User: The target is a transcriptional regulator from Planctomycetota.

Target sequence: MLPVVELVRTLRLQAMIRGYRFVTKIWVSVGRETGMPVDQYRHALSMELSGELFENCQIDCVEDDGAEIKLDRMEGILVLPKCSS

Starting nanobody, numbered sequentially: QVQLVETGGGLVQAGGSLRLSCAASGRLSSDTPRAWFRQAPGTEREFVALITSSGLTIYADSVKGRFVISRDNDKNMAYLQMNSLKSEDTAIYYCGAPRDGVFSISDNPENYAYWGQGTQVTVSS

Predicted structure:
């Protein structure tokens, strides 16, 4: 029921751990046995991804044969803490 | 092994334009991010531009508005269009990519596993 909210929490945590300034693409698999249409999940996810971190995030959702929704891969741009050029 | 090959460098007058190409050989997926760096003698490699798997672009302030990075995924190519060239753009230009399957990219050259041999760009006044 709440896999979108949980996935977004996971994305924010992973982005923080990895030091991403922007998350630029995510790859998600939606298990057929969940009963969730892939396009519907992608749309719901796009509405939950907010803020500068996800401003230009492409969402690649595909269906698989499983019973889960999984974050398969994540792309981001790192921010290195530097005071000057 | 993966190799990146830069082409298109040369001598050009200030104010001129030049287009660099970066071809990938070996097993590097066409959606792997690409970046351009440059290095003048006695300096560290300096970030120029990057393009993500989704086509998002980021530029160094020194080239923003003058340079355009692009890619052609069907040909596994990246390009750098350089306009309004200045003498301070003189450098060896390198194309970089992270290890295949790694999608953390940055303005830090340590983030990139594969590099070409570089192509010289010389801007005369």
């Amino acid at each position: 029921m709440l896999p979108v909210v949980e996935l977004v929490r996971t994305l924010r945590l992973q982005a923080m751990i990895r030091g991403y300034r922007f998350v630029t693409k995510i790859w998600v698999s939606v298990g057929r046995e969940t009963g969730m249409p892939v396009d519907q999940y992608r749309h719901a996810l796009s509405m939950e991804l907010s803020g500068e971190l996800f401003e230009n995030c492409q969402i690649d959702c595909v269906e698989d044969d499983g019973a889960e929704i999984k974050l398969d891969r994540m792309e981001g741009i790192l921010v290195l803490p530097k005071c000057s050029s | 092994q993966v190799q990146l090959v830069e082409t298109g460098g040369g001598l050009v007058q200030a104010g001129g334009s030049l287009r660099l190409s970066c071809a990938a050989s070996g097993r590097l997926s066409s959606d792997t991010p690409r970046a351009w760096f440059r290095q003048a003698p006695g300096t560290e490699r300096e970030f120029v531009a990057l393009i993500t798997s989704s086509g998002l672009t980021i530029y160094a302030d020194s080239v923003k508005g003058r340079f355009v990075i692009s890619r052609d995924n069907d040909k596994n190519m990246a390009y750098l269009q350089m306009n309004s060239l200045k003498s301070e753009d003189t450098a060896i230009y390198y194309c970089g990519a992270p290890r295949d399957g790694v999608f953390s990219i940055s303005d830090n050259p340590e983030n990139y596993a594969y590099w070409g041999q570089g192509t010289q760009v010389t801007v005369s006044s």

Model: All structures and outcomes here are computed predictions, with no experimental check.

User: For the first trial, does S53P+S104A in the binder favour binding or disfavour it?

Model: The prediction disfavours it. The edits remove hydroxyls from CDR2 and CDR3, but neither version has a reliable pose, so contacts cannot explain the decline. The starting design remains the incumbent, the best so far.

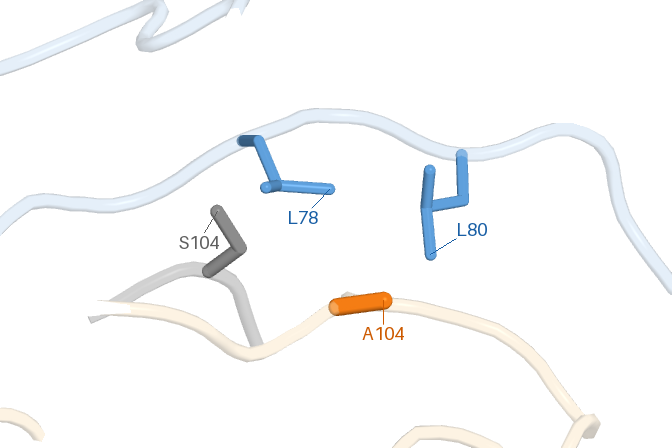
S104A near target L78 and L80, with the old binder overlaid on the new pose (old side chain gray, new orange, target blue). These views use one predicted model apiece and draw its polar contacts as dashes; the description keeps to bonds found in a majority of the models.

User: I'm thinking about V102Y+I105V in CDR3. Worth it?

Model: Probably, yes: a large gain in binding is predicted. A credible pose now emerges. Binder Y102 lies against target Q14 and R18, both helical, and M74. Binder V105 touches target E75 and forms backbone hydrogen bonds with G76 and L78, suggesting that CDR3 pairs with that strand. This trial cannot divide the credit, and both edits enter the incumbent.

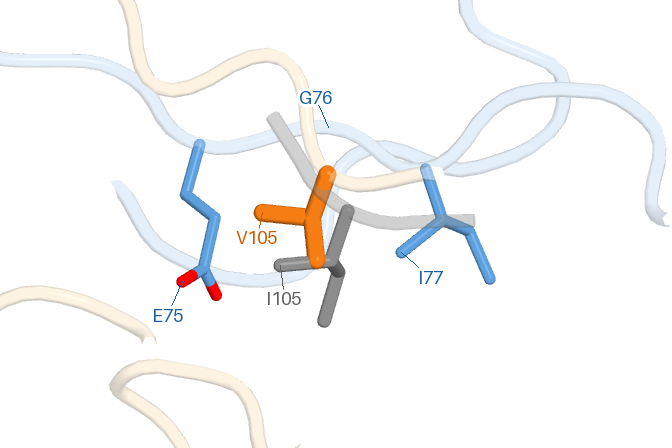
I105V beside target E75, G76 and I77.

User: I'm worried S54L+Y102Q might wreck binding. Should I be?

Model: Yes, binding is predicted to worsen sharply. In the incumbent, CDR2's S54 touches target Q58 and makes a backbone hydrogen bond to it, while Y102 supplies a broad ring. With a greasy leucine and a flexible glutamine in their places, no dependable pose remains. Either edit could be responsible.

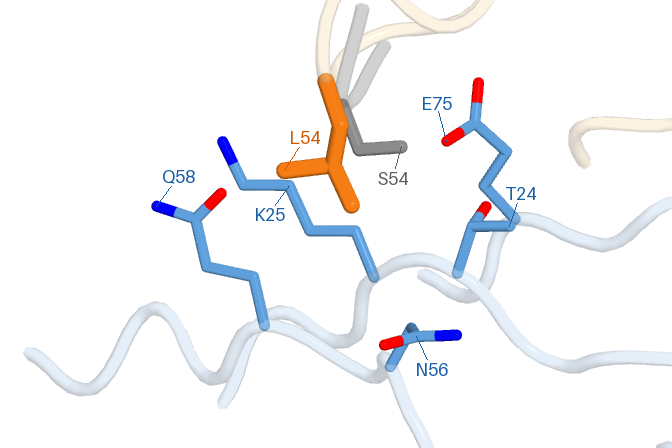
S54L among target T24, K25, N56, Q58 and E75.

User: What happens to binding in the S53A variant?

Model: It is predicted to drop steeply. Binder S53 rests against target W27 and hydrogen-bonds to E75 through both backbone and side chain. Alanine removes only the hydroxyl, yet the pose becomes uncertain, so that side-chain bond probably helps anchor CDR2.

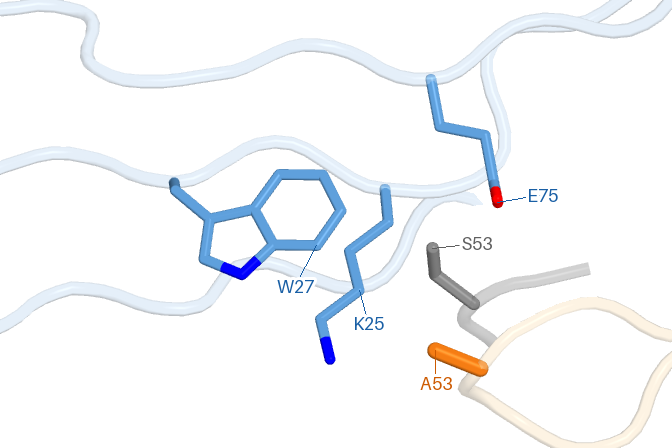
S53A near target K25, W27 and E75, with the variant overlaid on the earlier pose.

User: Does S54I make the binder–target association less stable?

Model: Yes, much less stable in the prediction. The pose that holds binder S54 against target Q58 gives way to no clear placement. With this edit made alone, the likely lesson is that a bulky hydrocarbon suits this polar spot poorly.

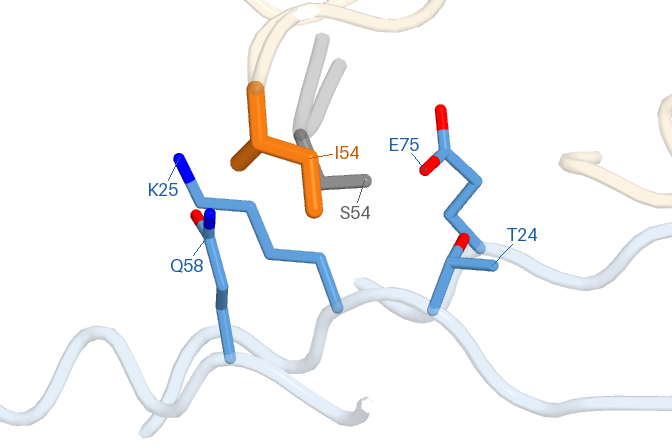
S54I near target T24, K25, Q58 and E75, with the variant overlaid on the earlier pose.

User: Does S104F+V105F strengthen the binder's hold on the target?

Model: No, predicted binding gets far weaker. Binder S104 hydrogen-bonds to Y20 in a target loop, and V105 pairs with the strand. With two phenylalanines there is no trustworthy pose. Lost hydrogen bonding or crowding could be the cause, and neither edit can be singled out.

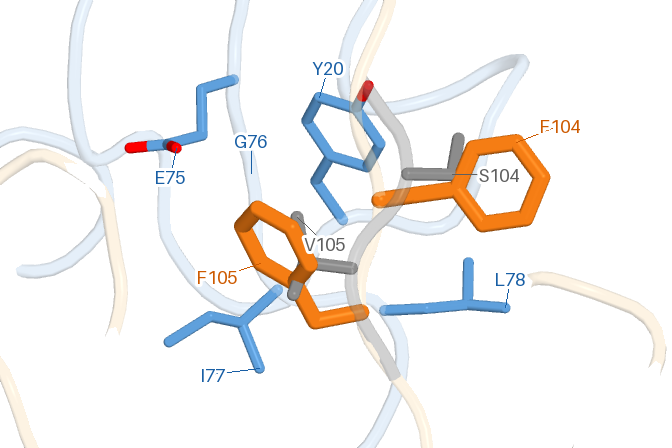
S104F+V105F beside target Y20, E75, G76, I77 and L78.

User: Does D107L in CDR3 favour binding or disfavour it?

Model: The prediction strongly disfavours it. Binder D107 only grazes target V79, whereas leucine settles against L80. Binder P33 and S104 also gain contact with target E75 and L78, respectively. However, the hydrogen bonds from binder S54 to target Q58 and binder S104 to target Y20 disappear. The extra packing apparently cannot repay those losses.

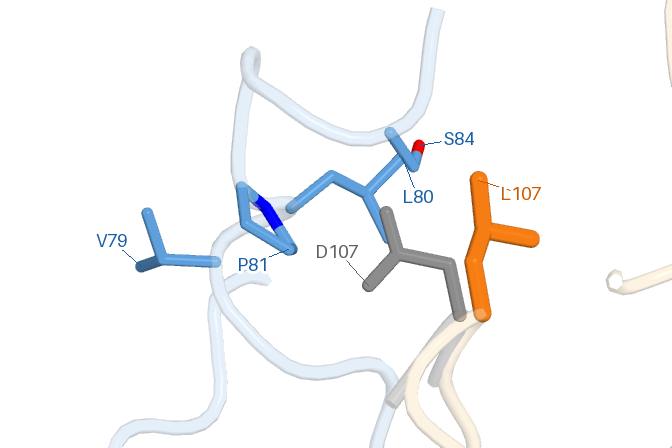
D107L near target V79, L80, P81 and S84.

User: How about F103L+V105Y? Is that worth making?

Model: Probably not; binding is predicted to fall a long way. Binder F103 lies against target W27, R73 and E75, with backbone hydrogen bonds to Y20, M74 and G76. The variant removes that ring, enlarges the strand-pairing V105 and cannot be placed with confidence. Either change might disturb the fit along the strand.

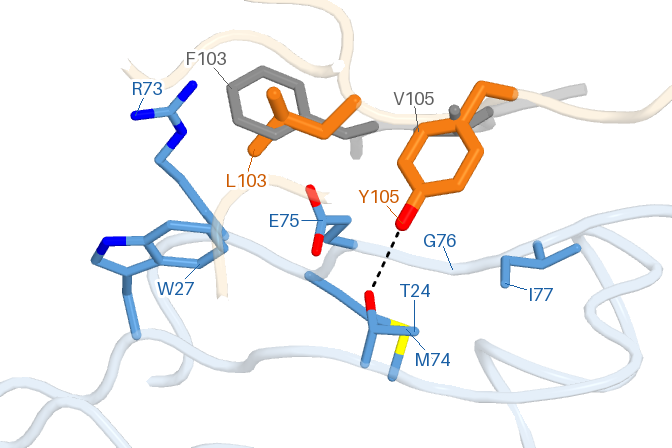
F103L+V105Y with target T24, W27 and the strand from R73 to I77.

User: Should I worry that T57A in CDR2 might damage binding?

Model: Yes, binding is predicted to worsen. Neither threonine nor alanine keeps a consistent contact with the target, and neighbouring binder I58 actually gains one with target I77. The contacts leave this result unexplained.

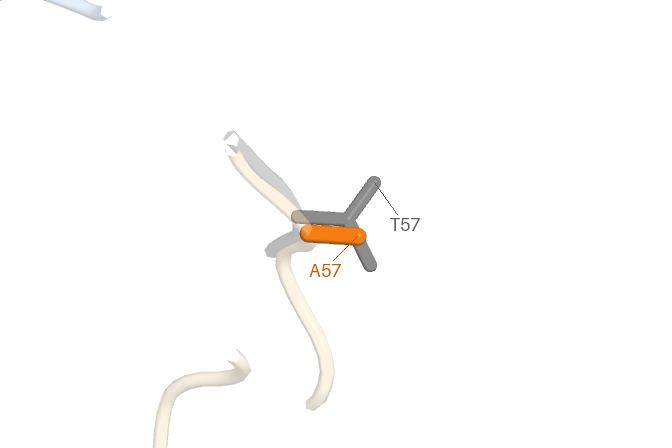
T57A, with no target residue close enough to draw.

User: What happens to binding with F103Y?

Model: It likely goes up. Tyrosine keeps the ring's contacts with target W27, R73 and E75, along with the backbone bonds, and adds a hydrogen bond to R73. Binder D100 loses its salt bridge to that arginine, but the exchange appears worthwhile. F103Y joins the incumbent.

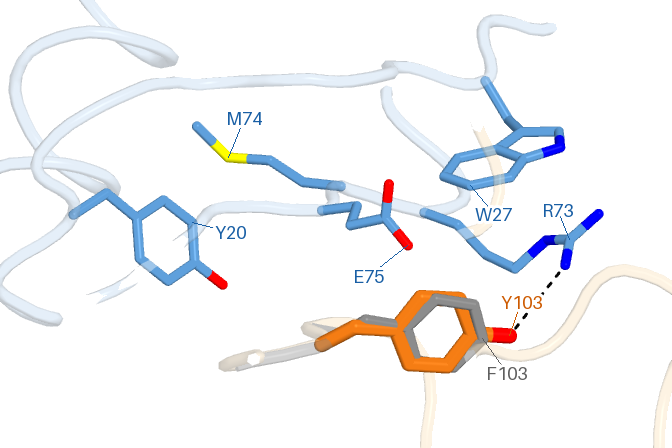
F103Y among target Y20, W27, R73, M74 and E75.

User: Does reverting with Y102V make the association less stable?

Model: Yes, the modelled association is far less stable. Tyrosine spans target Q14, R18 and M74, while valine makes no lasting contact, presumably for lack of reach. Binder S104 gains packing against target Y20, but binder D31 loses its hydrogen bond to target W27, and binder S54 loses its T24 contact and Q58 bond. The ring may steady the whole interface.

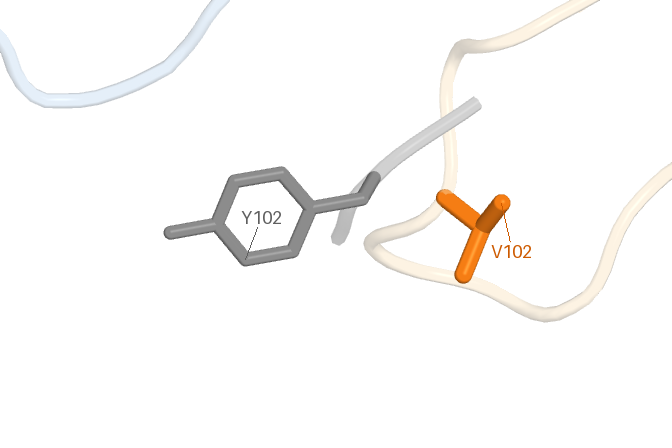
Y102V, with the old binder overlaid on the new pose and no target residue close enough to draw.

User: Does S54D+Y102R tighten the binder's grip?

Model: No, it is expected to loosen greatly. Binder D54 still touches target Q58, but loses serine's T24 contact and backbone bonds to Q58 and E75, and sits near the negative E75. Binder R102 gives up tyrosine's packing and brings positive charge near target R18. Either repulsion could hurt; this trial does not separate them.

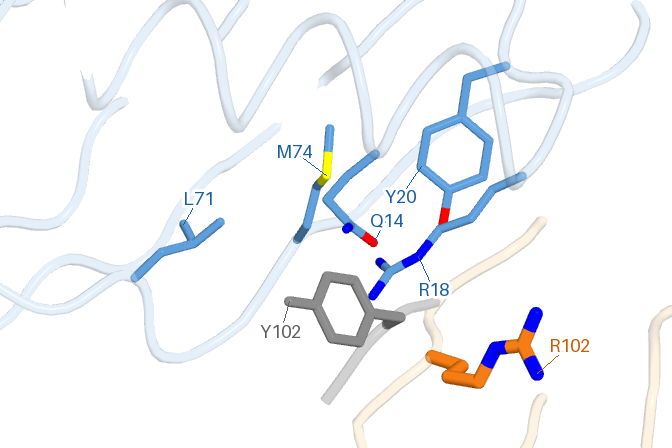
Y102R near target Q14, R18, Y20, L71 and M74.

User: Is G101P in CDR3 favourable or unfavourable for binding?

Model: Favourable, according to the prediction. Proline keeps glycine's backbone hydrogen bond with target M74 and adds contact with R73. Its ring also restricts the backbone, which may hold the loop ready to pair with the strand. G101P joins the incumbent.

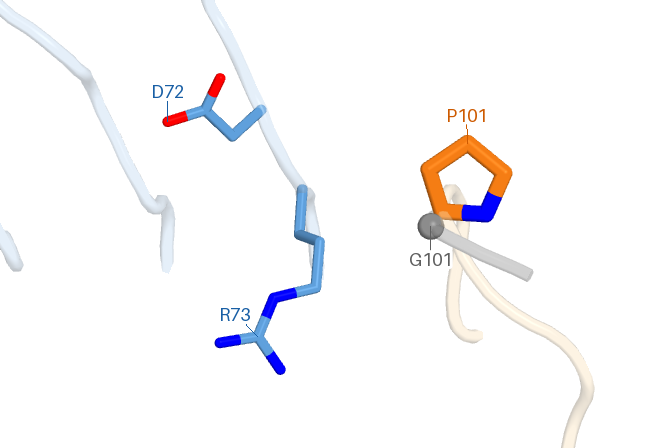
G101P beside target D72 and R73.

User: With P101 in place, is Y102V worth it?

Model: Probably not; a large fall in binding is predicted again. Valine touches target R18 but misses Q14 and M74. Binder D31 switches its salt bridge from target R73 to K25, binder S54 leaves target T24, and binder Y103 loses its backbone bond to target Y20. Proline does not seem to make the neighbouring tyrosine dispensable.

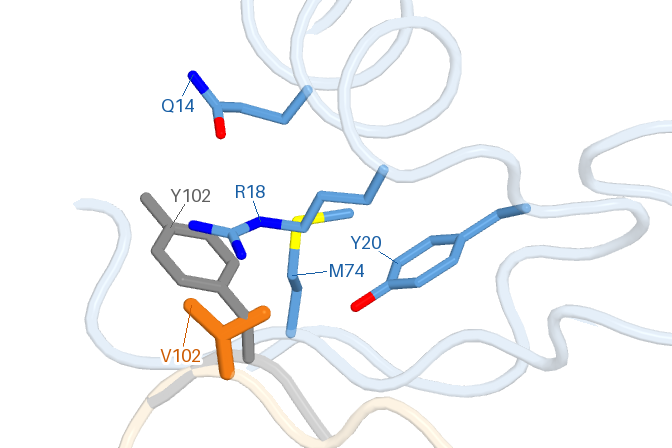
Y102V near target Q14, R18, Y20 and M74.

User: I'm worried S54D alone might spoil binding. Should I be?

Model: No, it seems to leave predicted binding about the same. Serine's contacts with target T24 and Q58 are traded for packing and a salt bridge with K25, apparently an even exchange. This points to Y102R as the likelier problem in the earlier pair, though the incumbent has since changed. S54 stays.

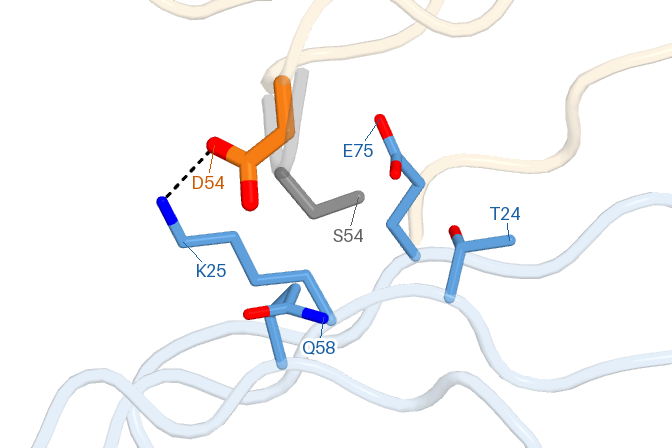
S54D among target T24, K25, Q58 and E75.

User: What happens to binding in the Y103D variant?

Model: It likely goes down a great deal. Aspartate keeps the backbone bonds with target M74 and G76 and forms a salt bridge with R73, but loses the W27 packing and Y20 bond, and puts negative charge beside E75. Binder F47 gains contact with target P81, while binder S54 leaves target T24 and Q58. A salt bridge seems a poor substitute for the ring.

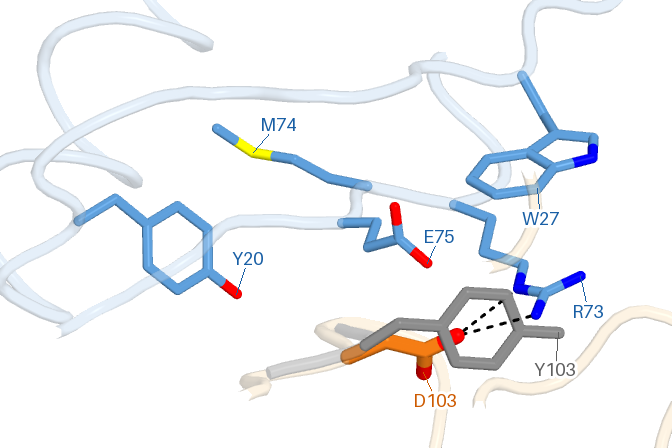
Y103D among target Y20, W27, R73, M74 and E75.

User: Does P33E+S104F destabilise the association?

Model: Yes, severely in the prediction, and no convincing pose survives. CDR1's P33 only brushes target E75, which a glutamate might repel. Binder S104 touches and hydrogen-bonds to target Y20, and phenylalanine lacks its hydroxyl. Both trials containing S104F fare badly, but neither isolates it.

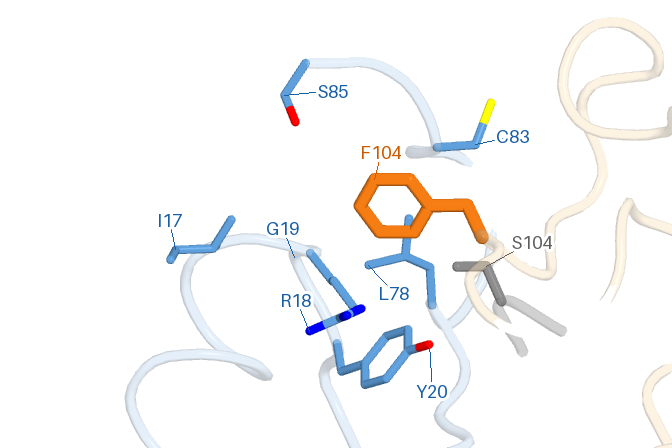
S104F near target I17, R18, G19, Y20 and L78.

User: Which design is best overall, and what does this target want from a binder?

Model: The best carries G101P+V102Y+F103Y+I105V. It has a confidently modelled interface and is predicted to bind far better than the starting design.

Final sequence: QVQLVETGGGLVQAGGSLRLSCAASGRLSSDTPRAWFRQAPGTEREFVALITSSGLTIYADSVKGRFVISRDNDKNMAYLQMNSLKSEDTAIYYCGAPRDPYYSVSDNPENYAYWGQGTQVTVSS

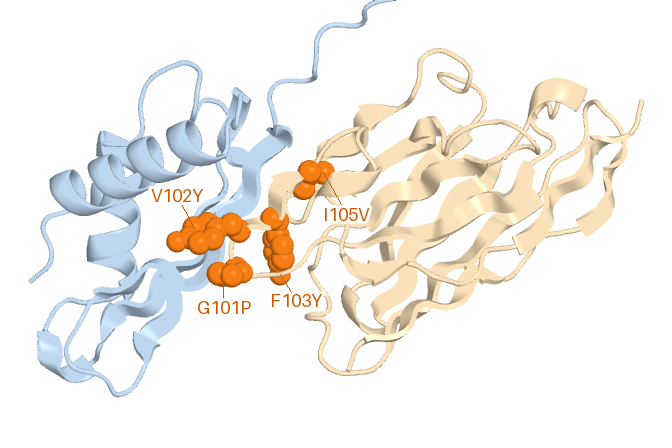
The whole final complex, with the target pale blue, the binder pale orange and side chains that differ from the start as orange spheres.

The predictions favour a CDR3 whose positions 101, 103 and 105 form backbone hydrogen bonds with the target strand at M74, G76 and L78. They prefer proline at binder 101, against target R73, and tyrosine at 102, spanning target Q14, R18 and M74. Binder 103 does best as a tyrosine that meets target W27 and hydrogen-bonds to R73. Serine at 104, bonded to target Y20, and compact valine at 105 are also favoured, though neither is tested alone.

Around that core, the predictions favour the hydroxyl of binder S53 for target E75, and a small polar residue, serine or aspartate, at 54. Binder S29 and D31 add polar contacts with target R73, and binder L56 covers target I77.

They argue against shrinking binder 102, making 103 acidic, or introducing S53A, S54I, T57A or D107L. With less certainty, because the edits come in pairs, they also discourage rings at 104 or 105 and positive charge facing target R18.